Q: The target is an archaeal Holliday junction resolvase: MNSRQRGRTTEKKAERELIADGWTVYLVPPSKQWQRSQDIFNIFDLFTVRRGKFRLVQIKTNNLPNLQPFKEFWQENICPNLSVEVWIFYTKGKSKKYKGWRKIVI

The starting nanobody, numbered sequentially along its chain, is: QVQLVESGGGLVQSGDSLRLSCTASGRTLSLLDMGWYRQAPGKRRELVADIFTDGTADYADSVKGRFTISRDNTKDTVYLQMNSLKPEDTAVYYCNALDDYRRKQYWGKGTQVTVSS

This is the structural model for those sequences.
């Protein structure tokens, strides 16, 4: 399994979790050879809605990204019902603490 | 359109094993991420196990070591082997399929599993 397949599987795991928790989810479709990725606002993988609340989420596998772009997005677009989130799924780690999801709310 | 038909549910005693099957039609199983969910009376639906097209399988903590999800793409069938069943496993079990290319999700009608003490 290559890193691109692993990344997409991680995104689908997040989608399944949110659907099970009652959210309506838009996950950016998989890229095709002739088609470029259409990340939401160029930085998010999914947008989700439940009862007037909104979440914009970037999904990463095994890698904590630089959080500054997410903080800047949030500061420029503060809305009471909007959250900006980064979810990291760790598939390898020597501690149970880091195997699984780490969910950061900006 | 994908149609999912579950089978294998029933009434069993604590400690017994049971195997659920879910047969897909309308799309080859190899293109579908498959999963099992369950819903007990008065509780929210919960994810039990997933198996993705890349072969990765995930399990809820409550069933790890007791349940195994597997797929047979030649029979377009996914299985949930449930060992060491407990009364807490009593629920309607639903098969779920995700066609990621089409971004469509499909649900079976469910099969009842009842585990008596």
């Amino acid at each position: 399994m290559n890193s691109r397949q692993r990344g997409r599987t991680t995104e689908k795991k997040a989608e399944r979790e949110l659907i099970a928790d009652g959210w309506t989810v838009y996950l950016v479709p998989p890229s095709k050879q002739w088609q470029r990725s259409q990340d939401i606002f160029n930085i998010f993988d999914l947008f989700t809605v439940r009862r007037g609340k909104f979440r914009l989420v970037q999904i990463k596998t095994n890698n904590l990204p630089n959080l500054q772009p997410f903080k800047e997005f949030w500061q420029e677009n503060i809305c009471p019902n909007l959250s900006v989130e980064v979810w990291i799924f760790y598939t390898k780690g020597k501690s149970k603490k880091y195997k699984g999801w780490r969910k950061i709310v900006i | 359109q994908v149609q999912l038909v579950e089978s294998g549910g029933g009434l069993v005693q604590s400690g017994d094993s049971l195997r659920l099957s879910c047969t897909a039609s309308g799309r080859t199983l190899s293109l579908l991420d498959m999963g099992w969910y369950r819903q007990a009376p008065g509780k929210r639906r919960e994810l039990v196990a997933d198996i993705f097209t890349d072969g990765t399988a995930d399990y809820a903590d409550s069933v790890k070591g007791r349940f195994t999800i597997s797929r047979d793409n030649t029979k377009d069938t996914v299985y949930l082997q449930m060992n060491s069943l407990k009364p807490e496993d009593t629920a309607v079990y639903y098969c779920n399929a995700l066609d990621d290319y089409r971004r469509k999700q499909y649900w079976g009608k469910g099969t009842q599993v009842t585990v008596s003490s």

A: All structures and binding outcomes here are computed predictions rather than measurements.

Q: How does the first round, D54I with D58A in the binder's CDR2, turn out?

A: It ranks worse, so the starting design remains the template for further mutations. D54 rests against target M1 and T9 and hydrogen-bonds to T9, while D58 forms a salt bridge with target K13. Neither new side chain can make those polar bonds, which may explain the loss, but the variant has no reliable pose to confirm it.

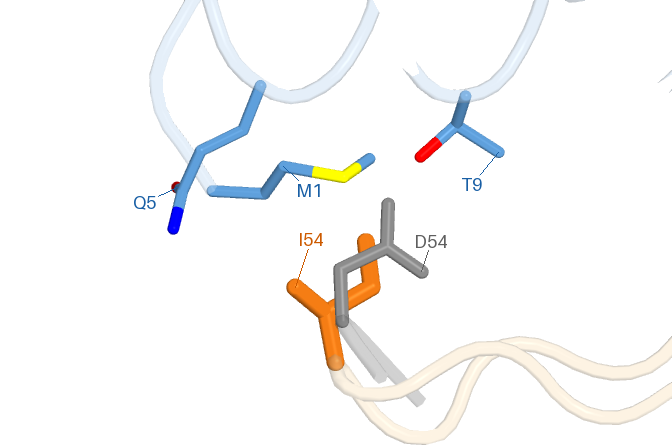
D54I is overlaid on the template's pose near target M1, Q5 and T9, with the old side chain gray, the new one orange and target residues blue. These views use one predicted model apiece and draw its polar contacts as dashes; some don't hold up in repeat predictions, and the text doesn't count them.

Q: What about D58P with L98F in CDR3?

A: The calculation disfavors the pair. Proline gives up the bridge to target K13 and constrains the backbone. L98 only grazes target K12, E15 and R16, and a bulky ring may not fit there. The new contacts are uncertain, so either mutation could be responsible.

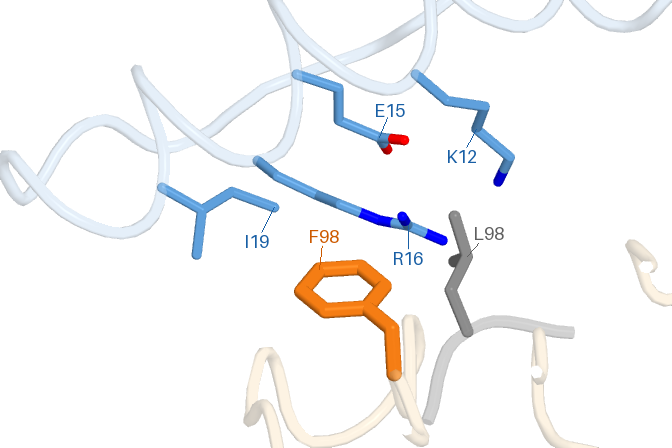
L98F is shown with target K12, E15, R16 and I19.

Q: And L98E with R103Y, both in CDR3?

A: That is a predicted loss. R103 sits near the like-charged target R8, but it also bridges to target E15 and leans on L27. Tyrosine cannot keep that salt bridge, and glutamate at 98 might repel E15, though the variant's placement is unclear.

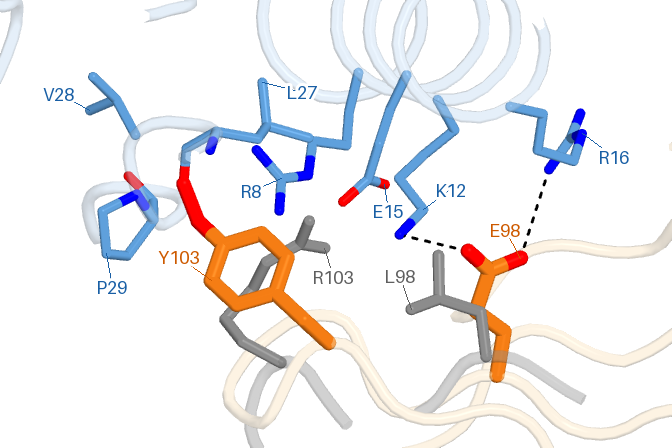
R103Y and L98E appear among target R8, K12, E15, R16 and L27.

Q: How do F52R in CDR2 and Q105I in CDR3 fare?

A: They rank worse. F52 lies across target T9, K12, K13 and R16, whereas Q105 just brushes target I19. No dependable pose emerges, but an arginine among those basic side chains plausibly meets repulsion.

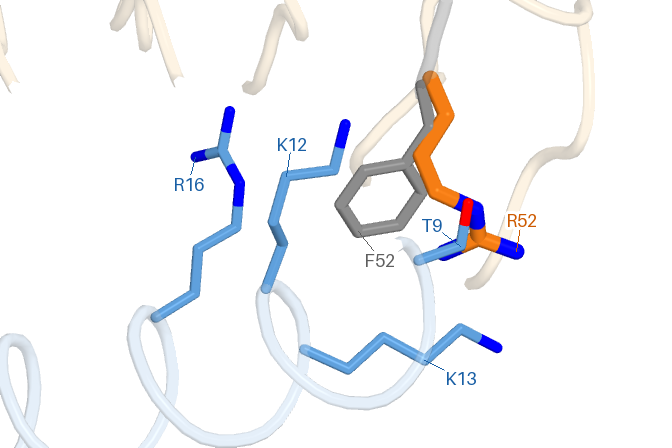
F52R is overlaid on the template's pose beside target T9, K12, K13 and R16.

Q: What happens with F52L and T56F in CDR2?

A: This round is also disfavored. Leucine stays hydrophobic but offers less flat surface to the target's lysine and arginine stems. T56, in slight contact with target M1, T9 and K13, becomes much bulkier. With the binding mode unresolved, both remain possible causes.

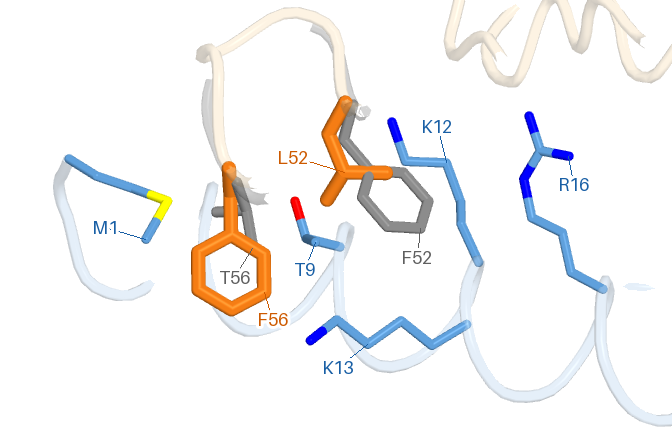
F52L and T56F are overlaid on the template's pose near target M1, T9, K12, K13 and R16.

Q: And L98E paired with R103H?

A: Again a predicted loss. Histidine is shorter than arginine and mostly neutral, so it probably cannot hold the bridge to target E15. The pose is uncertain, and because both R103 replacements come with L98E, their effects cannot be separated from it.

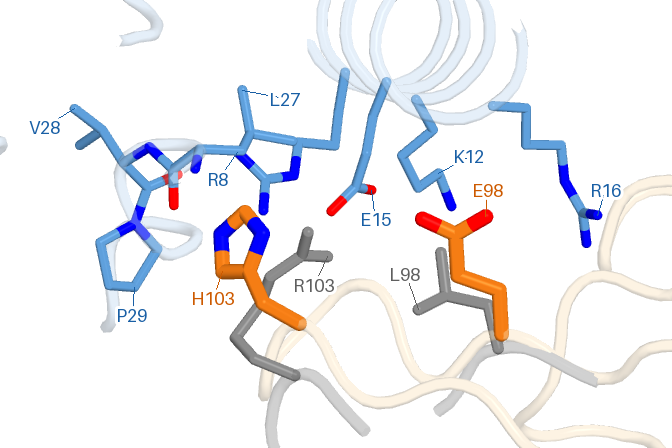
R103H and L98E are overlaid on the template's pose near target R8, K12, E15, R16 and L27.

Q: What comes of D33I in CDR1 with T53N in CDR2?

A: The variant ranks worse. D33 forms a salt bridge with target K12 and a backbone hydrogen bond with target R16, while T53 only skims K12. Losing the charge at 33 seems the likelier cause, although the new contacts cannot be trusted.

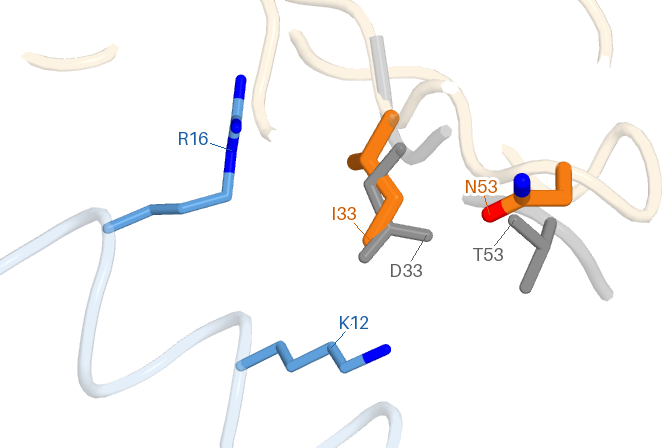
D33I and T53N are shown with target K12 and R16.

Q: How about D33E with D100S in CDR3?

A: The calculation disfavors it. D100 bridges to target R8 and K12 and rests against P30, and serine removes its charge. Glutamate keeps the charge at 33 but reaches farther, perhaps upsetting the fit to K12. There is no settled pose to decide between them.

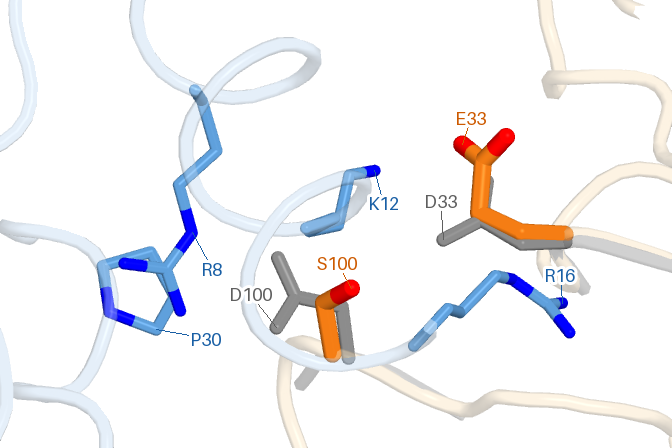
D100S and D33E are overlaid on the template's pose beside target R8, K12, R16 and P30.

Q: And D54G with D58Y?

A: Another predicted loss, leaving the starting design as the template. Glycine removes the side chain that meets target M1 and T9 and may loosen the loop, while tyrosine offers no charge to target K13. Where this variant sits is unclear.

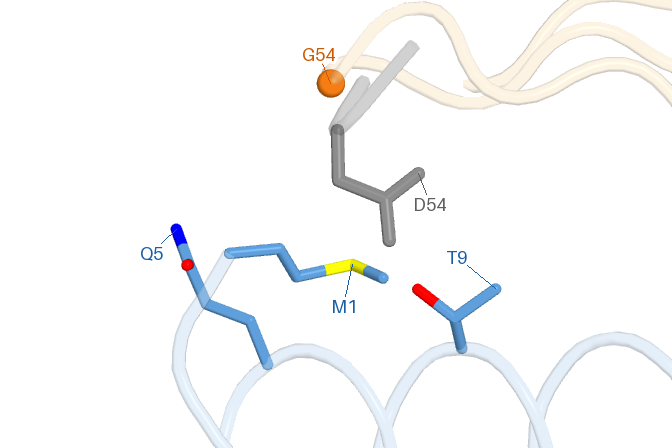
D54G is overlaid on the template's pose near target M1, Q5 and T9.

Q: What do T28S in CDR1 and Y101E in CDR3 do?

A: They rank better, and both enter the template. Position 28 has no stable contact before or after. Y101 lies against target K32 and hydrogen-bonds to it, whereas E101 merely grazes target P30, so the contacts do not explain the gain. Extra negative charge may suit this basic surface, but neither mutation is tested alone.

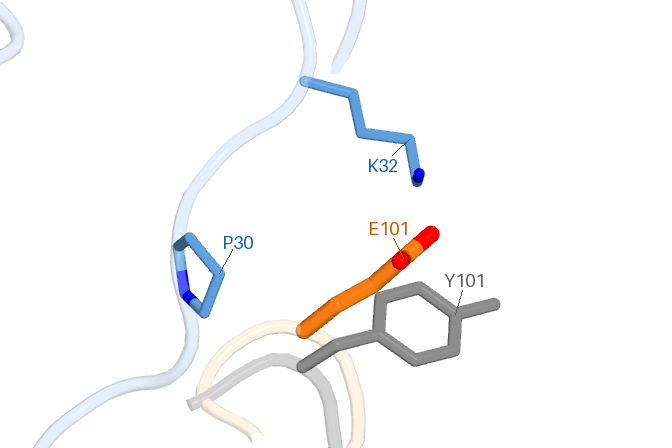
Y101E is shown with target P30 and K32.

Q: On that template, how does L98I with D100S fare?

A: It is a large predicted loss. D100 here bridges to target R8 and nestles against K12 and P30, while L98 makes only glancing contacts. The variant cannot be placed reliably, but D100S now features in two losses, suggesting that the acid matters.

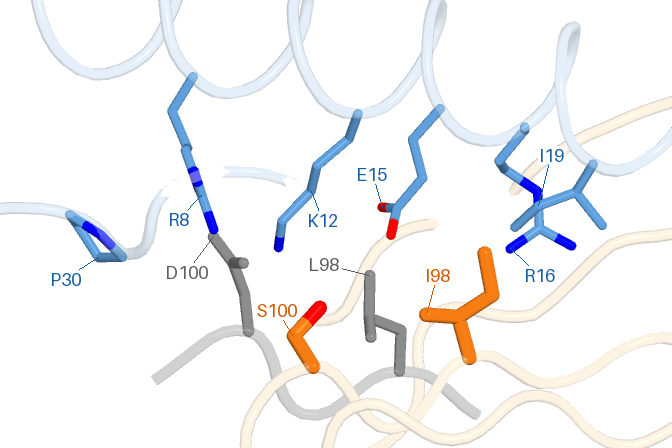
L98I and D100S appear with target R8, K12, E15, R16, I19 and P30.

Q: And D50L with T53D in CDR2?

A: They rank far worse. D50 lies against target R16 and forms a salt bridge that leucine cannot make. T53D adds an acid near target K12, but also to an already acidic loop. Lacking a trustworthy pose, the cause stays open.

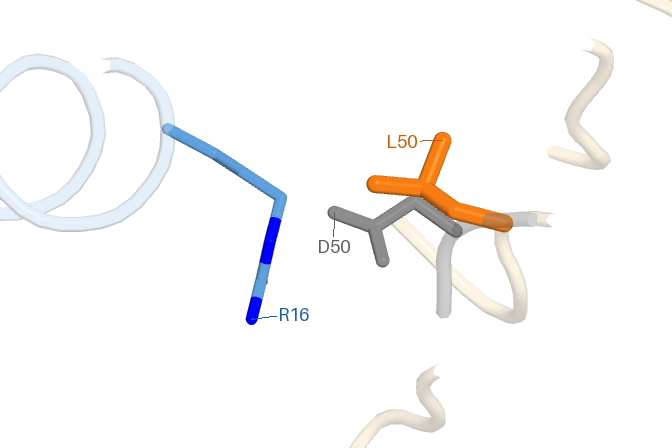
D50L is shown beside target R16.

Q: What about D54V with L98I?

A: The calculation strongly favors this pair, and both are carried forward. V54 gives up the hydrogen bond to target T9 and sits against target M1 and Q5, while I98 now presses on target R16. In the binder's framework, Y37 gains contact with target I19, R45 hydrogen-bonds to that residue's backbone, and L47 meets target R16. Binder D50 loses its salt bridge to R16.

Broader packing may outweigh the lost polar bonds, though neither mutation earns the credit alone. The presence of L98I here also points to D100S as the problem in their shared round.

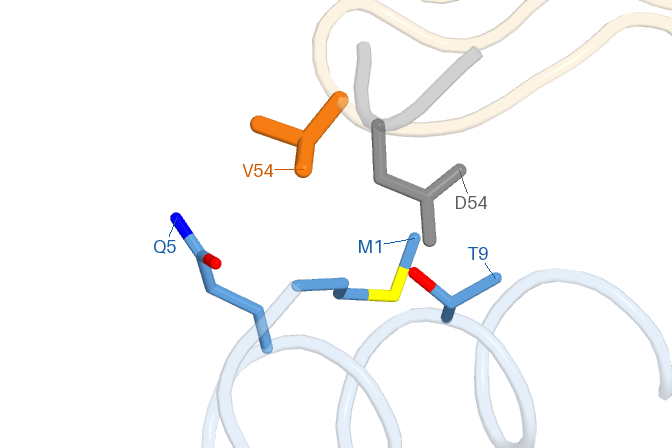
D54V is shown with target M1, Q5 and T9.

Q: How does F52A with R103S turn out?

A: It ranks far worse. Alanine strips away the ring covering target T9, K12, K13 and R16. Serine cannot replace R103's bridge to target E15 and is probably too short to reach L27 and P29. No firm pose results, and either change could account for that.

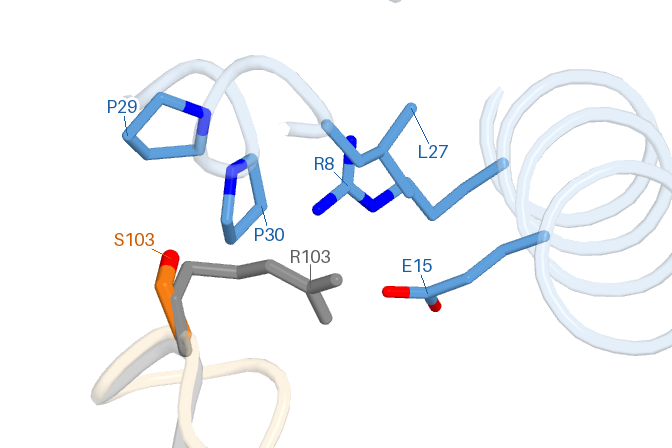
R103S is overlaid on the template's pose near target R8, E15, L27, P29 and P30.

Q: And M34N in CDR1 with D58K?

A: The pair is strongly disfavored. Lysine puts a positive charge where D58 bridges to target K13, inviting repulsion. M34 hardly meets target R16, but this position usually faces the nanobody's core, where asparagine may fit poorly. Both explanations are inferences, since the new arrangement is uncertain.

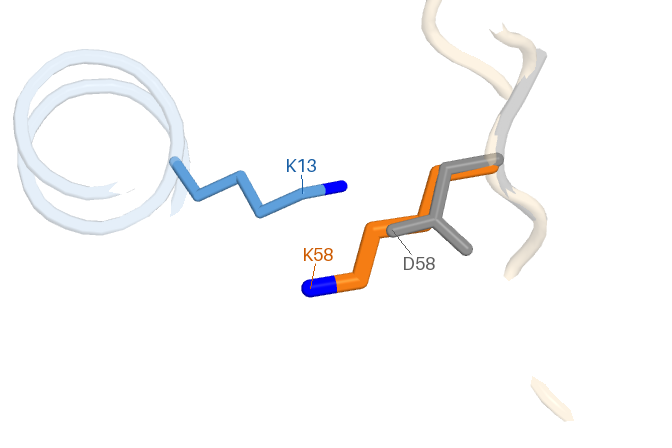
D58K is overlaid on the template's pose beside target K13.

Q: What happens with M34A and D50S?

A: That is a predicted gain, and both join the template. A34, like the methionine, only brushes target R16, and S50 touches it more lightly than D50 does. Binder Y37 shifts its hydrogen bond to R16's backbone, and binder D58 loses its bridge to target K13. These contacts do not clearly explain the gain. With D50's salt bridge already gone, a small polar residue may give R16 room that leucine would not, but M34A could also contribute.

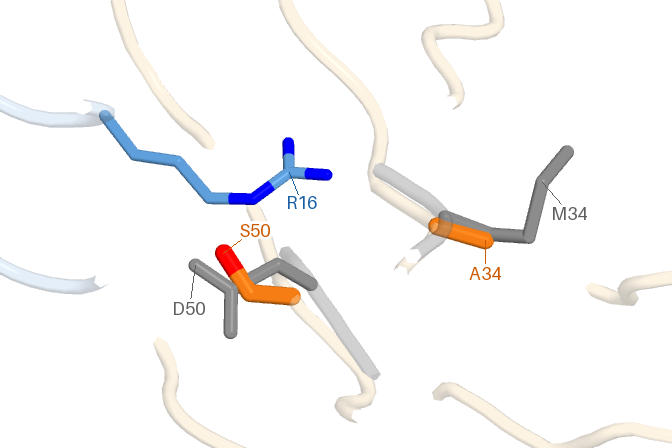
D50S and M34A are shown with target R16.

Q: Which design is best overall?

A: The one carrying T28S, M34A, D50S, D54V, L98I and Y101E. It ranks far better than the start, and its interface is predicted with confidence: QVQLVESGGGLVQSGDSLRLSCTASGRSLSLLDAGWYRQAPGKRRELVASIFTVGTADYADSVKGRFTISRDNTKDTVYLQMNSLKPEDTAVYYCNAIDDERRKQYWGKGTQVTVSS

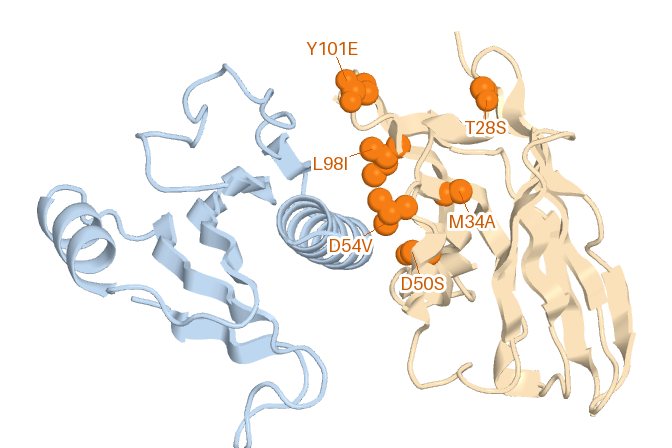
The whole final complex shows the target in pale blue and the binder in pale orange, with side chains that differ from the start as orange spheres.

Q: What does this target want from a binder?

A: The predictions favor acids at binder positions 33 and 100, facing target K12 and R8, and phenylalanine at 52, spread across the basic helix. They favor keeping arginine at 103 for target E15, L27 and P29. Around target R16, the preferred design combines hydrophobic L47 and I98, hydrogen bonds from Y37 and N96, and a small serine at 50. Binder V54 covers target M1 and Q5, while framework Y37, R45 and W107 hold target I19.

The calculation disfavors variants that remove the acids at 33 or 100, replace F52 or R103, or put positive charge at 52 or 58. Not every salt bridge appears necessary, since those from binder positions 50 and 58 are absent in the best design. All mutations come in pairs, so these preferences for single positions remain inferences.